The starting design is an 81-residue helical minibinder directed at an ArsR/SmtB family transcription factor from Dyadobacter.

Starting design: SPEEELKRKQFMIFVKALLGIVGVIRAFANRRIGDLEEAERILKFLEKLEPTVKAEAPLADPPAYTAYQIFKEVLERLKND

Target: MEIKDFNRVSKALSDRNRVLMLIEAAKQEWIEYSDLLLTFNLSQPTISHHIKILRDAGLLVIKKDGTRIRCSLGYQVIDELNYYLQELVNQRPRRS

Co-folded model of the target and the binder:
């Protein structure tokens, strides 16, 4: 994971509702966009804004299935971020 | 310098908070909600650093304080379900 990608992904995680939306998407292999509308007490434009940020970061994958819009967790980005963060934690501290 | 040490602390808090958040998400994705123990340990560690992060938040508006607050709120909310 490059630093530019890390900055984009970490900023996408810097909102309570976006994190909770990812958790909802993680509970199943996929959920419908309408499920997010029903679960969160937020306006449709606000939810659409959050979903765009998550999608642009690769944290949420959006697919059309006919007239249905399906959302799934971006497992690849989540796993890459997990590995990157664990590497950062395992670096030895440098004396200043 | 003390400024470099502060930046290192803030960055480590930021990284650990993000690791906690990612750990929670992955626990749900893997259907192992009982495996939130690592997230709990990370939160307990970060709570010891909260006075340091809180004292710096107005001056630095750092991502570390924001990520910590999100992690704490999310984990506490999920435990109350």
């Amino acid at each position: 994971m490059e630093i530019k990608d890390f900055n984009r992904v970490s900023k996408a995680l810097s909102d309570r509702n976006r994190v909770l939306m990812l958790i909802e998407a993680a509970k199943q292999e996929w959920i419908e966009y309408s499920d997010l509308l029903l679960t969160f007490n937020l306006s449709q434009p606000t939810i659409s804004h959050h979903i765009k940020i998550l999608r642009d970061a690769g944290l949420l994958v959006i697919k059309k299935d006919g007239t249905r819009i399906r959302c799934s967790l971006g497992y690849q980005v989540i796993d890459e971020l997990n590995y990157y963060l664990q590497e950062l934690v395992n670096q030895r501290p440098r004396r200043s | 310098s003390p400024e470099e040490e502060l930046k290192r602390k803030q960055f480590m808090i930021f990284v650990k908070a993000l690791l906690g958040i990612v750990g929670v998400i992955r626990a749900f994705a893997n259907r192992r909600i009982g495996d939130l123990e690592e997230a709990e340990r990370i939160l307990k560690f970060l709570e010891k650093l909260e006075p340091t992060v809180k004292a710096e938040a107005p001056l630095a508006d750092p991502p570390a304080y924001t990520a910590y607050q999100i992690f704490k709120e999310v984990l506490e909310r999920l435990k109350n379900d």

All structures and binding outcomes here are computed predictions, and none comes from an experiment.

The binder's first helix lays F11, F14, V15, L18, L19, I21, V22, I25 and F28 across a largely hydrophobic surface that includes target F6, L13, V19, I23, I78, L85 and L88. From the third helix, binder I70 rests on target S14, D15, R16 and V19. Salt bridges join binder R26 to target D79 and binder E73 to target R16. Each step mutates the baseline, meaning the best binder so far.

What happens with F14G, L18V and T66N together?

Prediction: The variant scores below the starting design, which remains the baseline. Binder G14 has no side chain to replace the ring that lay on target F6 and S10. The shorter V18 keeps target L85 but loses F6 and L13, and N66 gives up a faint touch on target S14. Lost hydrophobic packing is the likely cause, though no one mutation is isolated.

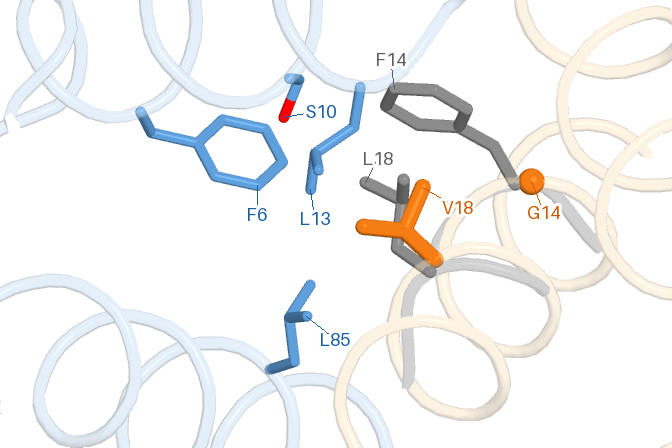
L18V and F14G beside target F6, S10, L13 and L85, with old side chains gray, new ones orange and target residues blue. Throughout, dashed lines are the polar contacts of just the one model drawn; the text goes by what most predictions agree on, which may be fewer bonds.

How does the design respond to R32G, Y65E and R77K?

Prediction: The set is predicted to improve binding and becomes the baseline. Binder positions 32 and 65 have no lasting target contact before or after, and K77 lies on target L20 as arginine did. Elsewhere, binder E38 gains a hydrogen bond to target Q86, L18 reaches target S10, and V74 trades target V19 for I23, while binder F14 and V24 lose some packing. A small change in seating may account for the gain.

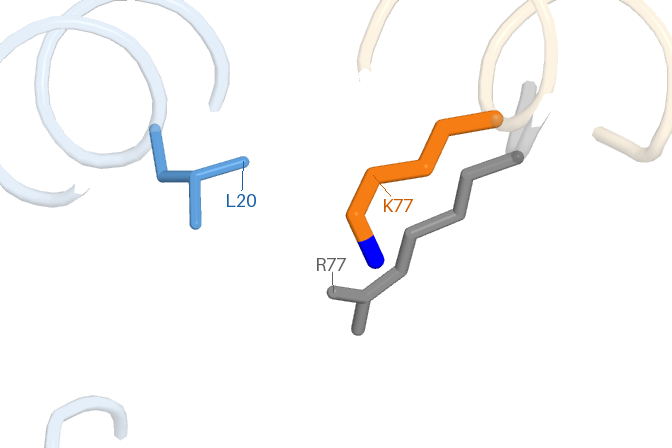
R77K beside target L20, with the old binder laid onto the new pose.

What does G23L do in the first helix?

Prediction: It is expected to help and is carried forward. Glycine made no stable contact, whereas leucine grazes target N82 and Q86. So light a touch explains little, but leucine favors helices far more than glycine does and may steady the main binding helix.

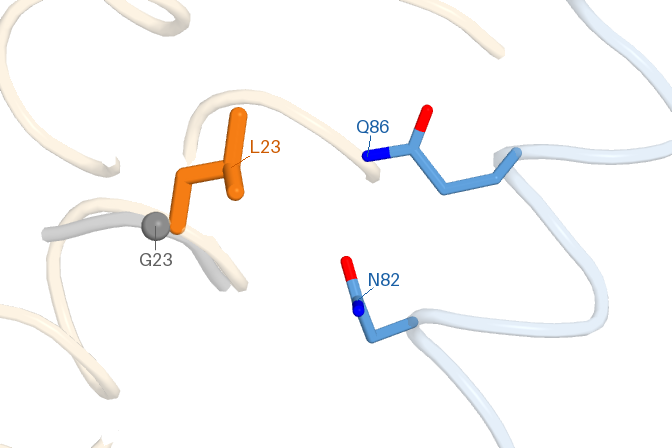
G23L near target N82 and Q86.

What about K54E, a charge reversal in the second helix?

Prediction: It is predicted to be deleterious and is dropped. Neither side chain engages the target. Binder K16 loses its packing on target V89, but the contacts offer no clear explanation.

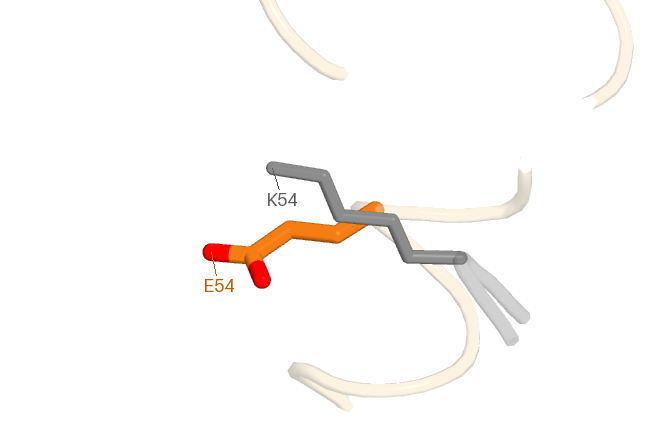
K54E, with no target residue close enough to draw.

How do L19N and I70D fare as a pair?

Prediction: They are predicted to impair binding severely, so the baseline stands. Binder L19 covered target L85, Q86 and V89, while I70 covered target S14, D15, R16 and V19. The variant cannot be placed reliably, leaving its contacts unknown. Small polar groups plausibly weaken both patches, and aspartate might repel target D15, but the blame cannot be divided.

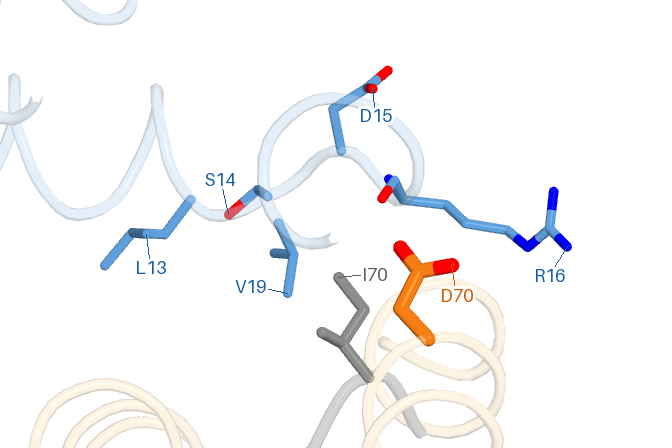
I70D with target L13, S14, D15, R16 and V19.

Does R26K, which keeps the positive charge, change anything?

Prediction: It is predicted to be neutral and is not adopted. Arginine lay against target I78 and N82 and paired with D79, whereas lysine keeps only the I78 contact. The salt bridge therefore appears dispensable here.

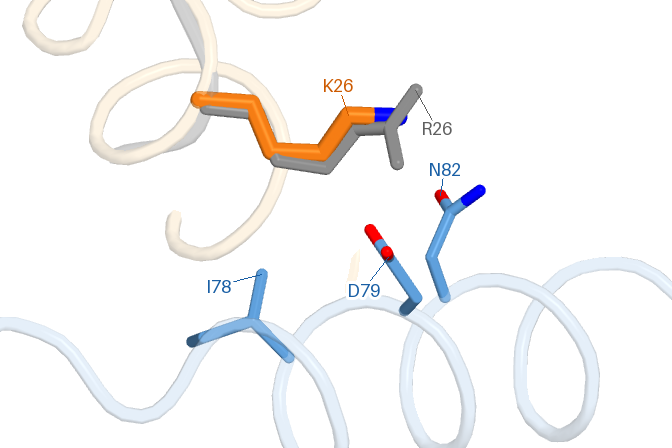
R26K beside target I78, D79 and N82.

What follows from K77I in the third helix?

Prediction: It scores about level with the baseline, so K77 stays. Lysine's long carbon chain rested on target L20, which the shorter, branched isoleucine only brushes. A more hydrophobic residue does not necessarily pack more closely.

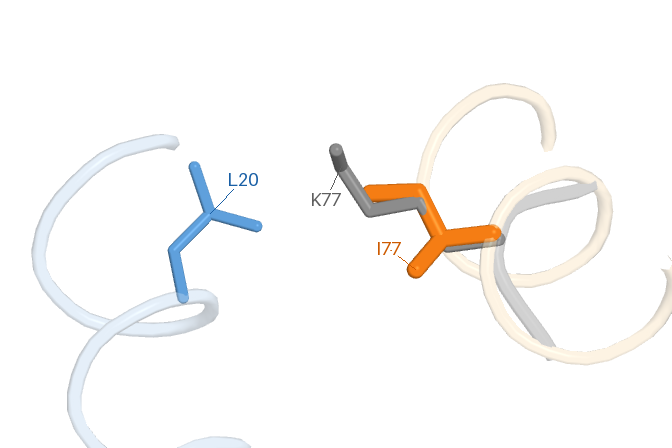
K77I beside target L20.

What is the effect of combining R8D, A29M and I70W?

Prediction: The variant scores far below the baseline and is discarded. Binder W70 retains target R16 but loses S14, D15 and V19, suggesting that the large ring fits poorly. M29 exchanges target A26 for L73, Y75 and I78, and position 8 only skims the target's tail in either form. Binder R31 also loses its contacts with target Y75 and D79, so the damage may have several sources.

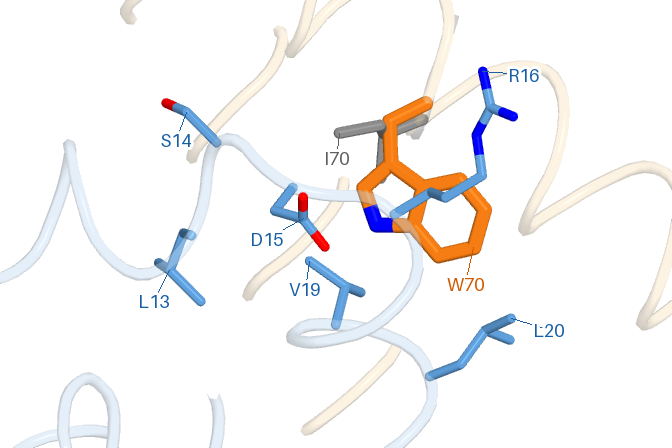
I70W among target L13, S14, D15, R16, V19 and L20.

Where do L18F, R31E and E38I leave the design?

Prediction: They are expected to hurt greatly, and none is kept. Binder F18 holds target S10, L13 and L85 but, despite its size, loses F6. E31 gives up arginine's packing on target Y75 and its salt bridge to D79, which glutamate could repel. I38 cannot make the side-chain hydrogen bond to target Q86. Any of these losses could contribute.

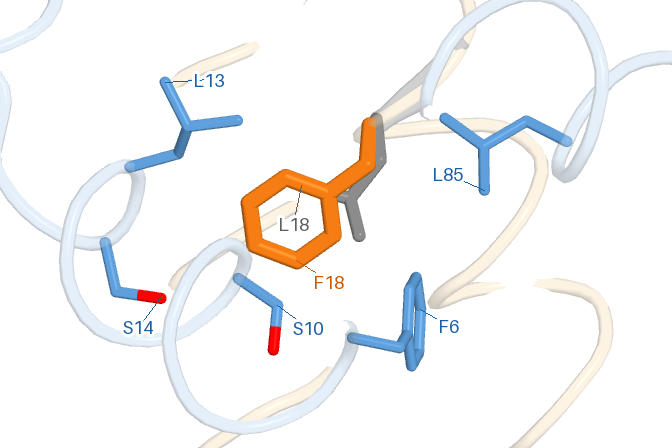
L18F among target F6, S10, L13, S14 and L85.

How does R8F, early in the first helix, compare?

Prediction: Binding is expected to stay about the same, and the baseline holds. Arginine grazed target R94, while phenylalanine settles against P93. Rings often pack well on proline, but this one lies near the chain's end, where mobility may limit the benefit.

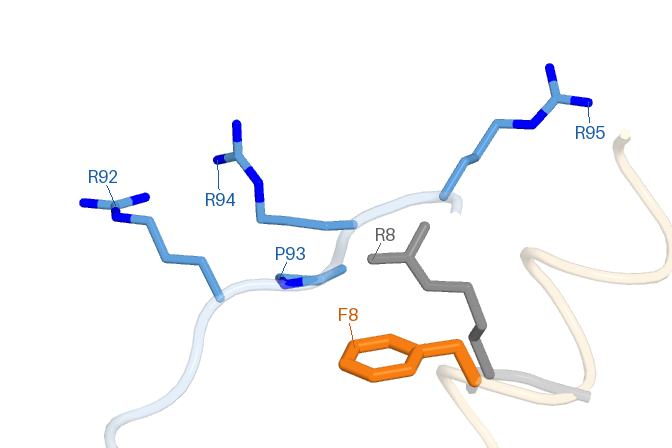
R8F near target R92, P93, R94 and R95.

What comes of L19V, A29I and E38L?

Prediction: The trio is predicted to diminish binding and is set aside. Binder V19 still meets target L85 but no longer reaches Q86 or V89, and L38 loses the hydrogen bond to target Q86. I29 adds target L73 and Y75 to alanine's contact with A26. That extra packing apparently fails to offset the losses, or itself disturbs the fit.

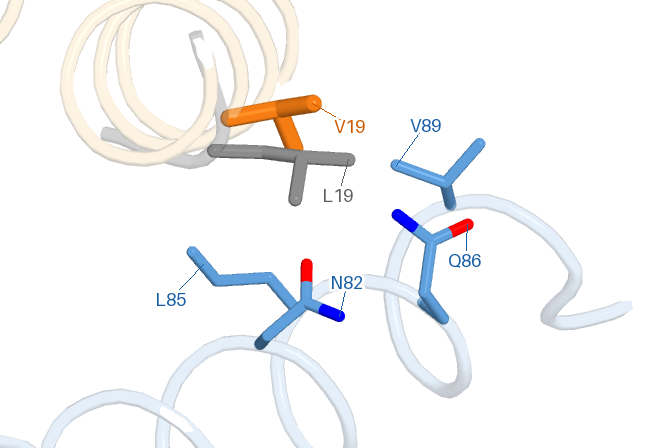
L19V beside target N82, L85, Q86 and V89.

What if R26Y puts a ring in place of arginine?

Prediction: The mutation is predicted to be neutral, and R26 remains. Tyrosine preserves the packing on target I78 and N82 and replaces the salt bridge to D79 with a hydrogen bond. The bond from binder E38 to target Q86 also disappears, which suggests that its loss alone does not explain the earlier setbacks.

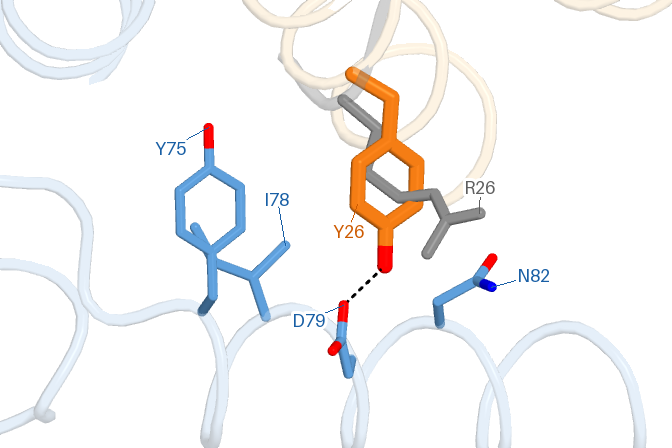
R26Y beside target Y75, I78, D79 and N82.

How do N30L and P62E affect the design?

Prediction: Together they are predicted to boost binding, giving a new baseline. Neither position holds a target contact before or after. Elsewhere, binder F11 gains target F6 and L88, and M12 replaces K16 against target V89, while binder A29 and R31 lose some packing. Leucine and glutamate generally suit helices better than asparagine and proline, so the benefit may come through the binder's fold.

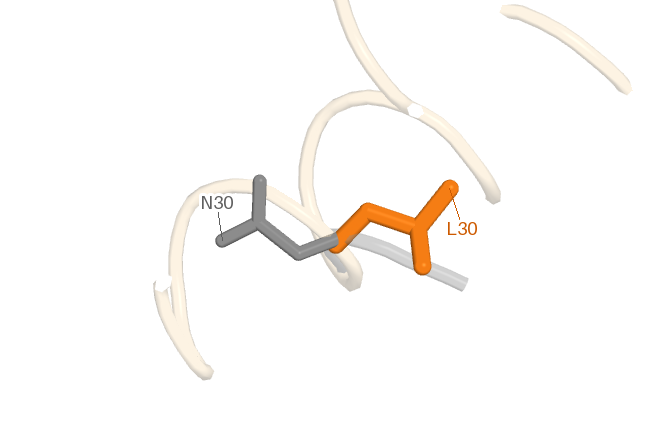
N30L, with no target residue near enough to show.

What results from I70V and V74Y, a turn apart on the third helix?

Prediction: The pair scores about even with the baseline and is not retained. Binder V70 keeps target R16 and V19 but lets go of S14 and D15. Y74 extends from target I23 to R16, V19 and L20, and hydrogen bonds to the R16 backbone. These gains may be cancelled by the losses, and by binder K77 approaching the similarly charged target K27.

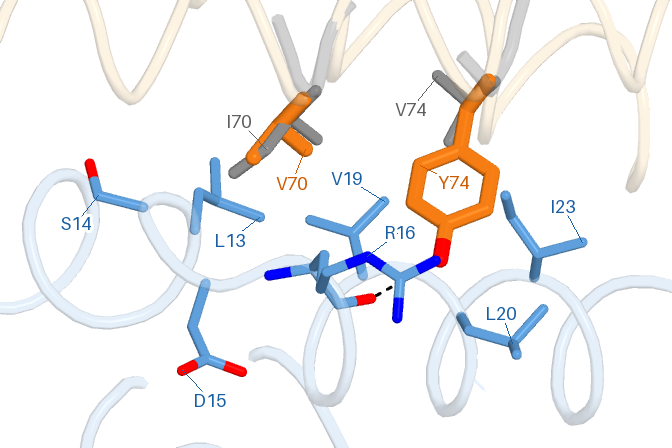
I70V and V74Y with target S14, D15, R16, V19, L20 and I23.

And I70L on its own?

Prediction: No appreciable change in binding is predicted, so I70 stays. Leucine, like valine, contacts target R16 and V19 without S14 or D15. Packing on the latter two thus seems optional when a modest aliphatic side chain still covers the former.

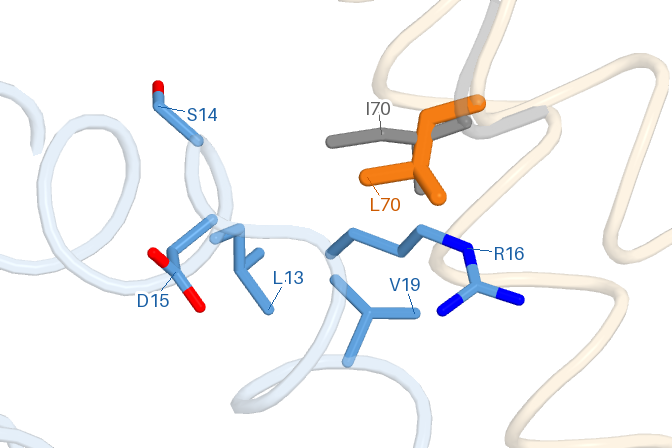
I70L beside target L13, S14, D15, R16 and V19.

How does the first helix take L18Q, L19H and L23M?

Prediction: The combination is predicted to be neutral, leaving the baseline in place. Binder Q18 loses target F6 and L13, keeps S10 and L85, and hydrogen bonds to S14 and the S10 backbone. H19 keeps target L85 and Q86 and adds a hydrogen bond to N82, which binder M23 only brushes. Polar groups may be tolerated here because they find partners that make up for lost hydrophobic contact.

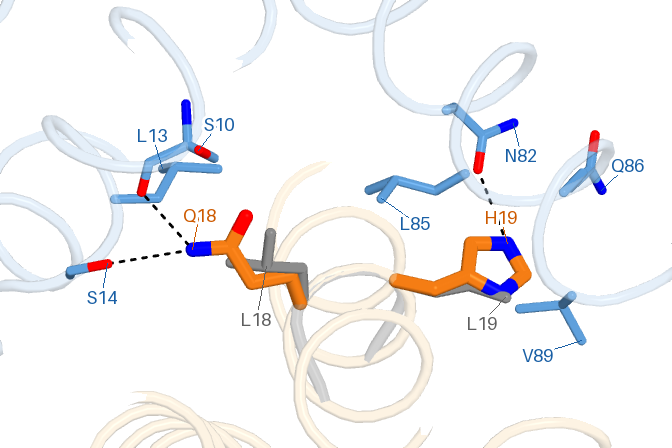
L18Q and L19H with target S10, L13, S14, N82, L85, Q86 and V89.

What do L19Y, R26K and A29Y do together?

Prediction: They score on a par with the baseline and are not carried forward. Binder Y19 adds target V89 to L85 and Q86, K26 retains only glancing contact with target D79 and N82, and Y29 meets target L73 where alanine met Y75. There seems to be room for both rings, though gains and losses could be masking each other.

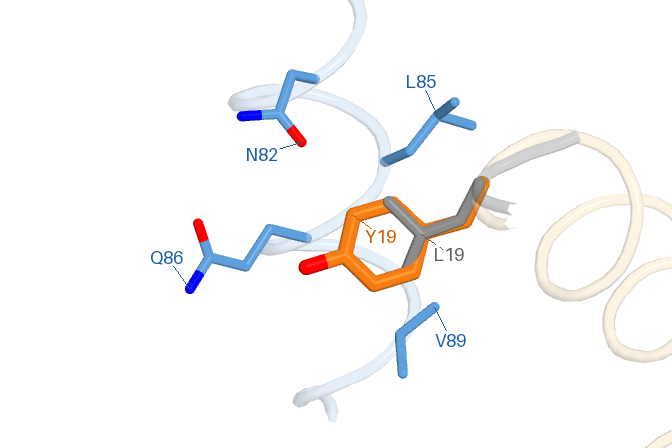
L19Y beside target N82, L85, Q86 and V89.

What is the outcome of K16E, L18M and E73M?

Prediction: They are expected neither to help nor to hurt, and the baseline is unchanged. Binder E16 swaps a light touch on target V89 for a salt bridge to R92. M18 keeps target S10, L13 and L85 but loses F6. M73 forfeits the salt bridge to target R16 while lying against both R16 and L20. These exchanges may roughly balance.

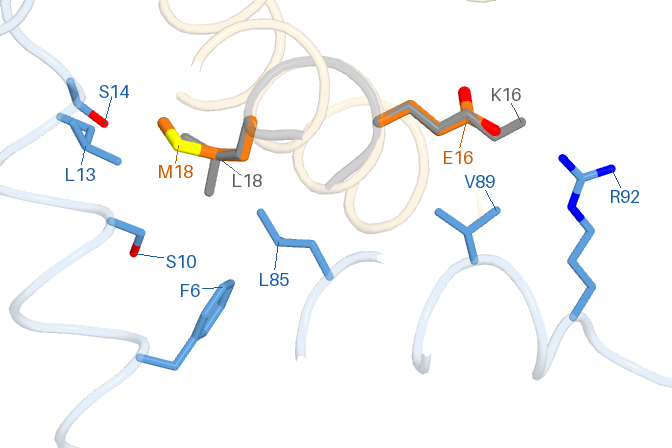
L18M and K16E with target F6, S10, L13, L85, V89 and R92.

The best design overall carries G23L, N30L, R32G, P62E, Y65E and R77K. It scores far above the start, and its interface is predicted with confidence.

Final design: SPEEELKRKQFMIFVKALLGIVLVIRAFALRGIGDLEEAERILKFLEKLEPTVKAEAPLADEPAETAYQIFKEVLEKLKND

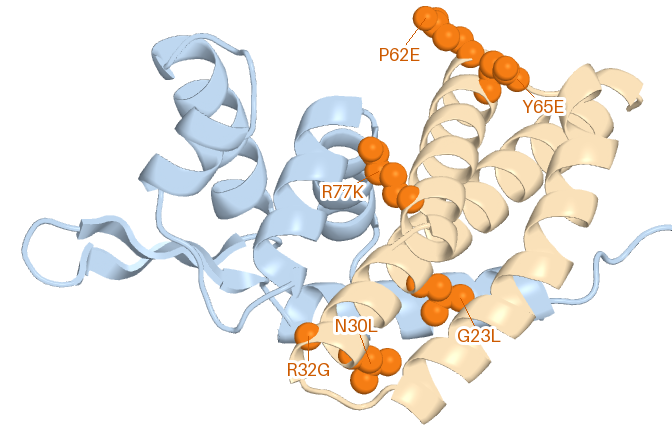
The final complex, with the target pale blue, the binder pale orange and side chains that differ from the start as orange spheres.

The predictions favor a binder that presents a long hydrophobic helical face to this target. Binder F11, M12, F14, V15, L18 and L19 cover the region around target F6, S10, L85 and V89, and binder I21, V22, I25 and F28 continue over target V19, L22, I23, I78 and L81. Leucine suits binder positions 18 and 19. In combinations, glutamine or methionine at 18 and histidine or tyrosine at 19 are tolerated. Position 70 suits a medium-sized aliphatic side chain against target R16 and V19, supported by binder E73, V74 and K77, while position 26 accepts arginine, lysine or tyrosine.

The predictions disfavor sets that shrink binder positions 14, 18 or 19 to glycine, valine or asparagine, put aspartate or tryptophan at 70, or join L18F with R31E and E38I, though none of those mutations is tested alone. K54E is unfavorable by itself. Added contacts around the rim bring no clear gain. The favored changes keep the central side chains and mostly alter positions with little or no target contact, possibly by steadying the helices or adjusting how they sit.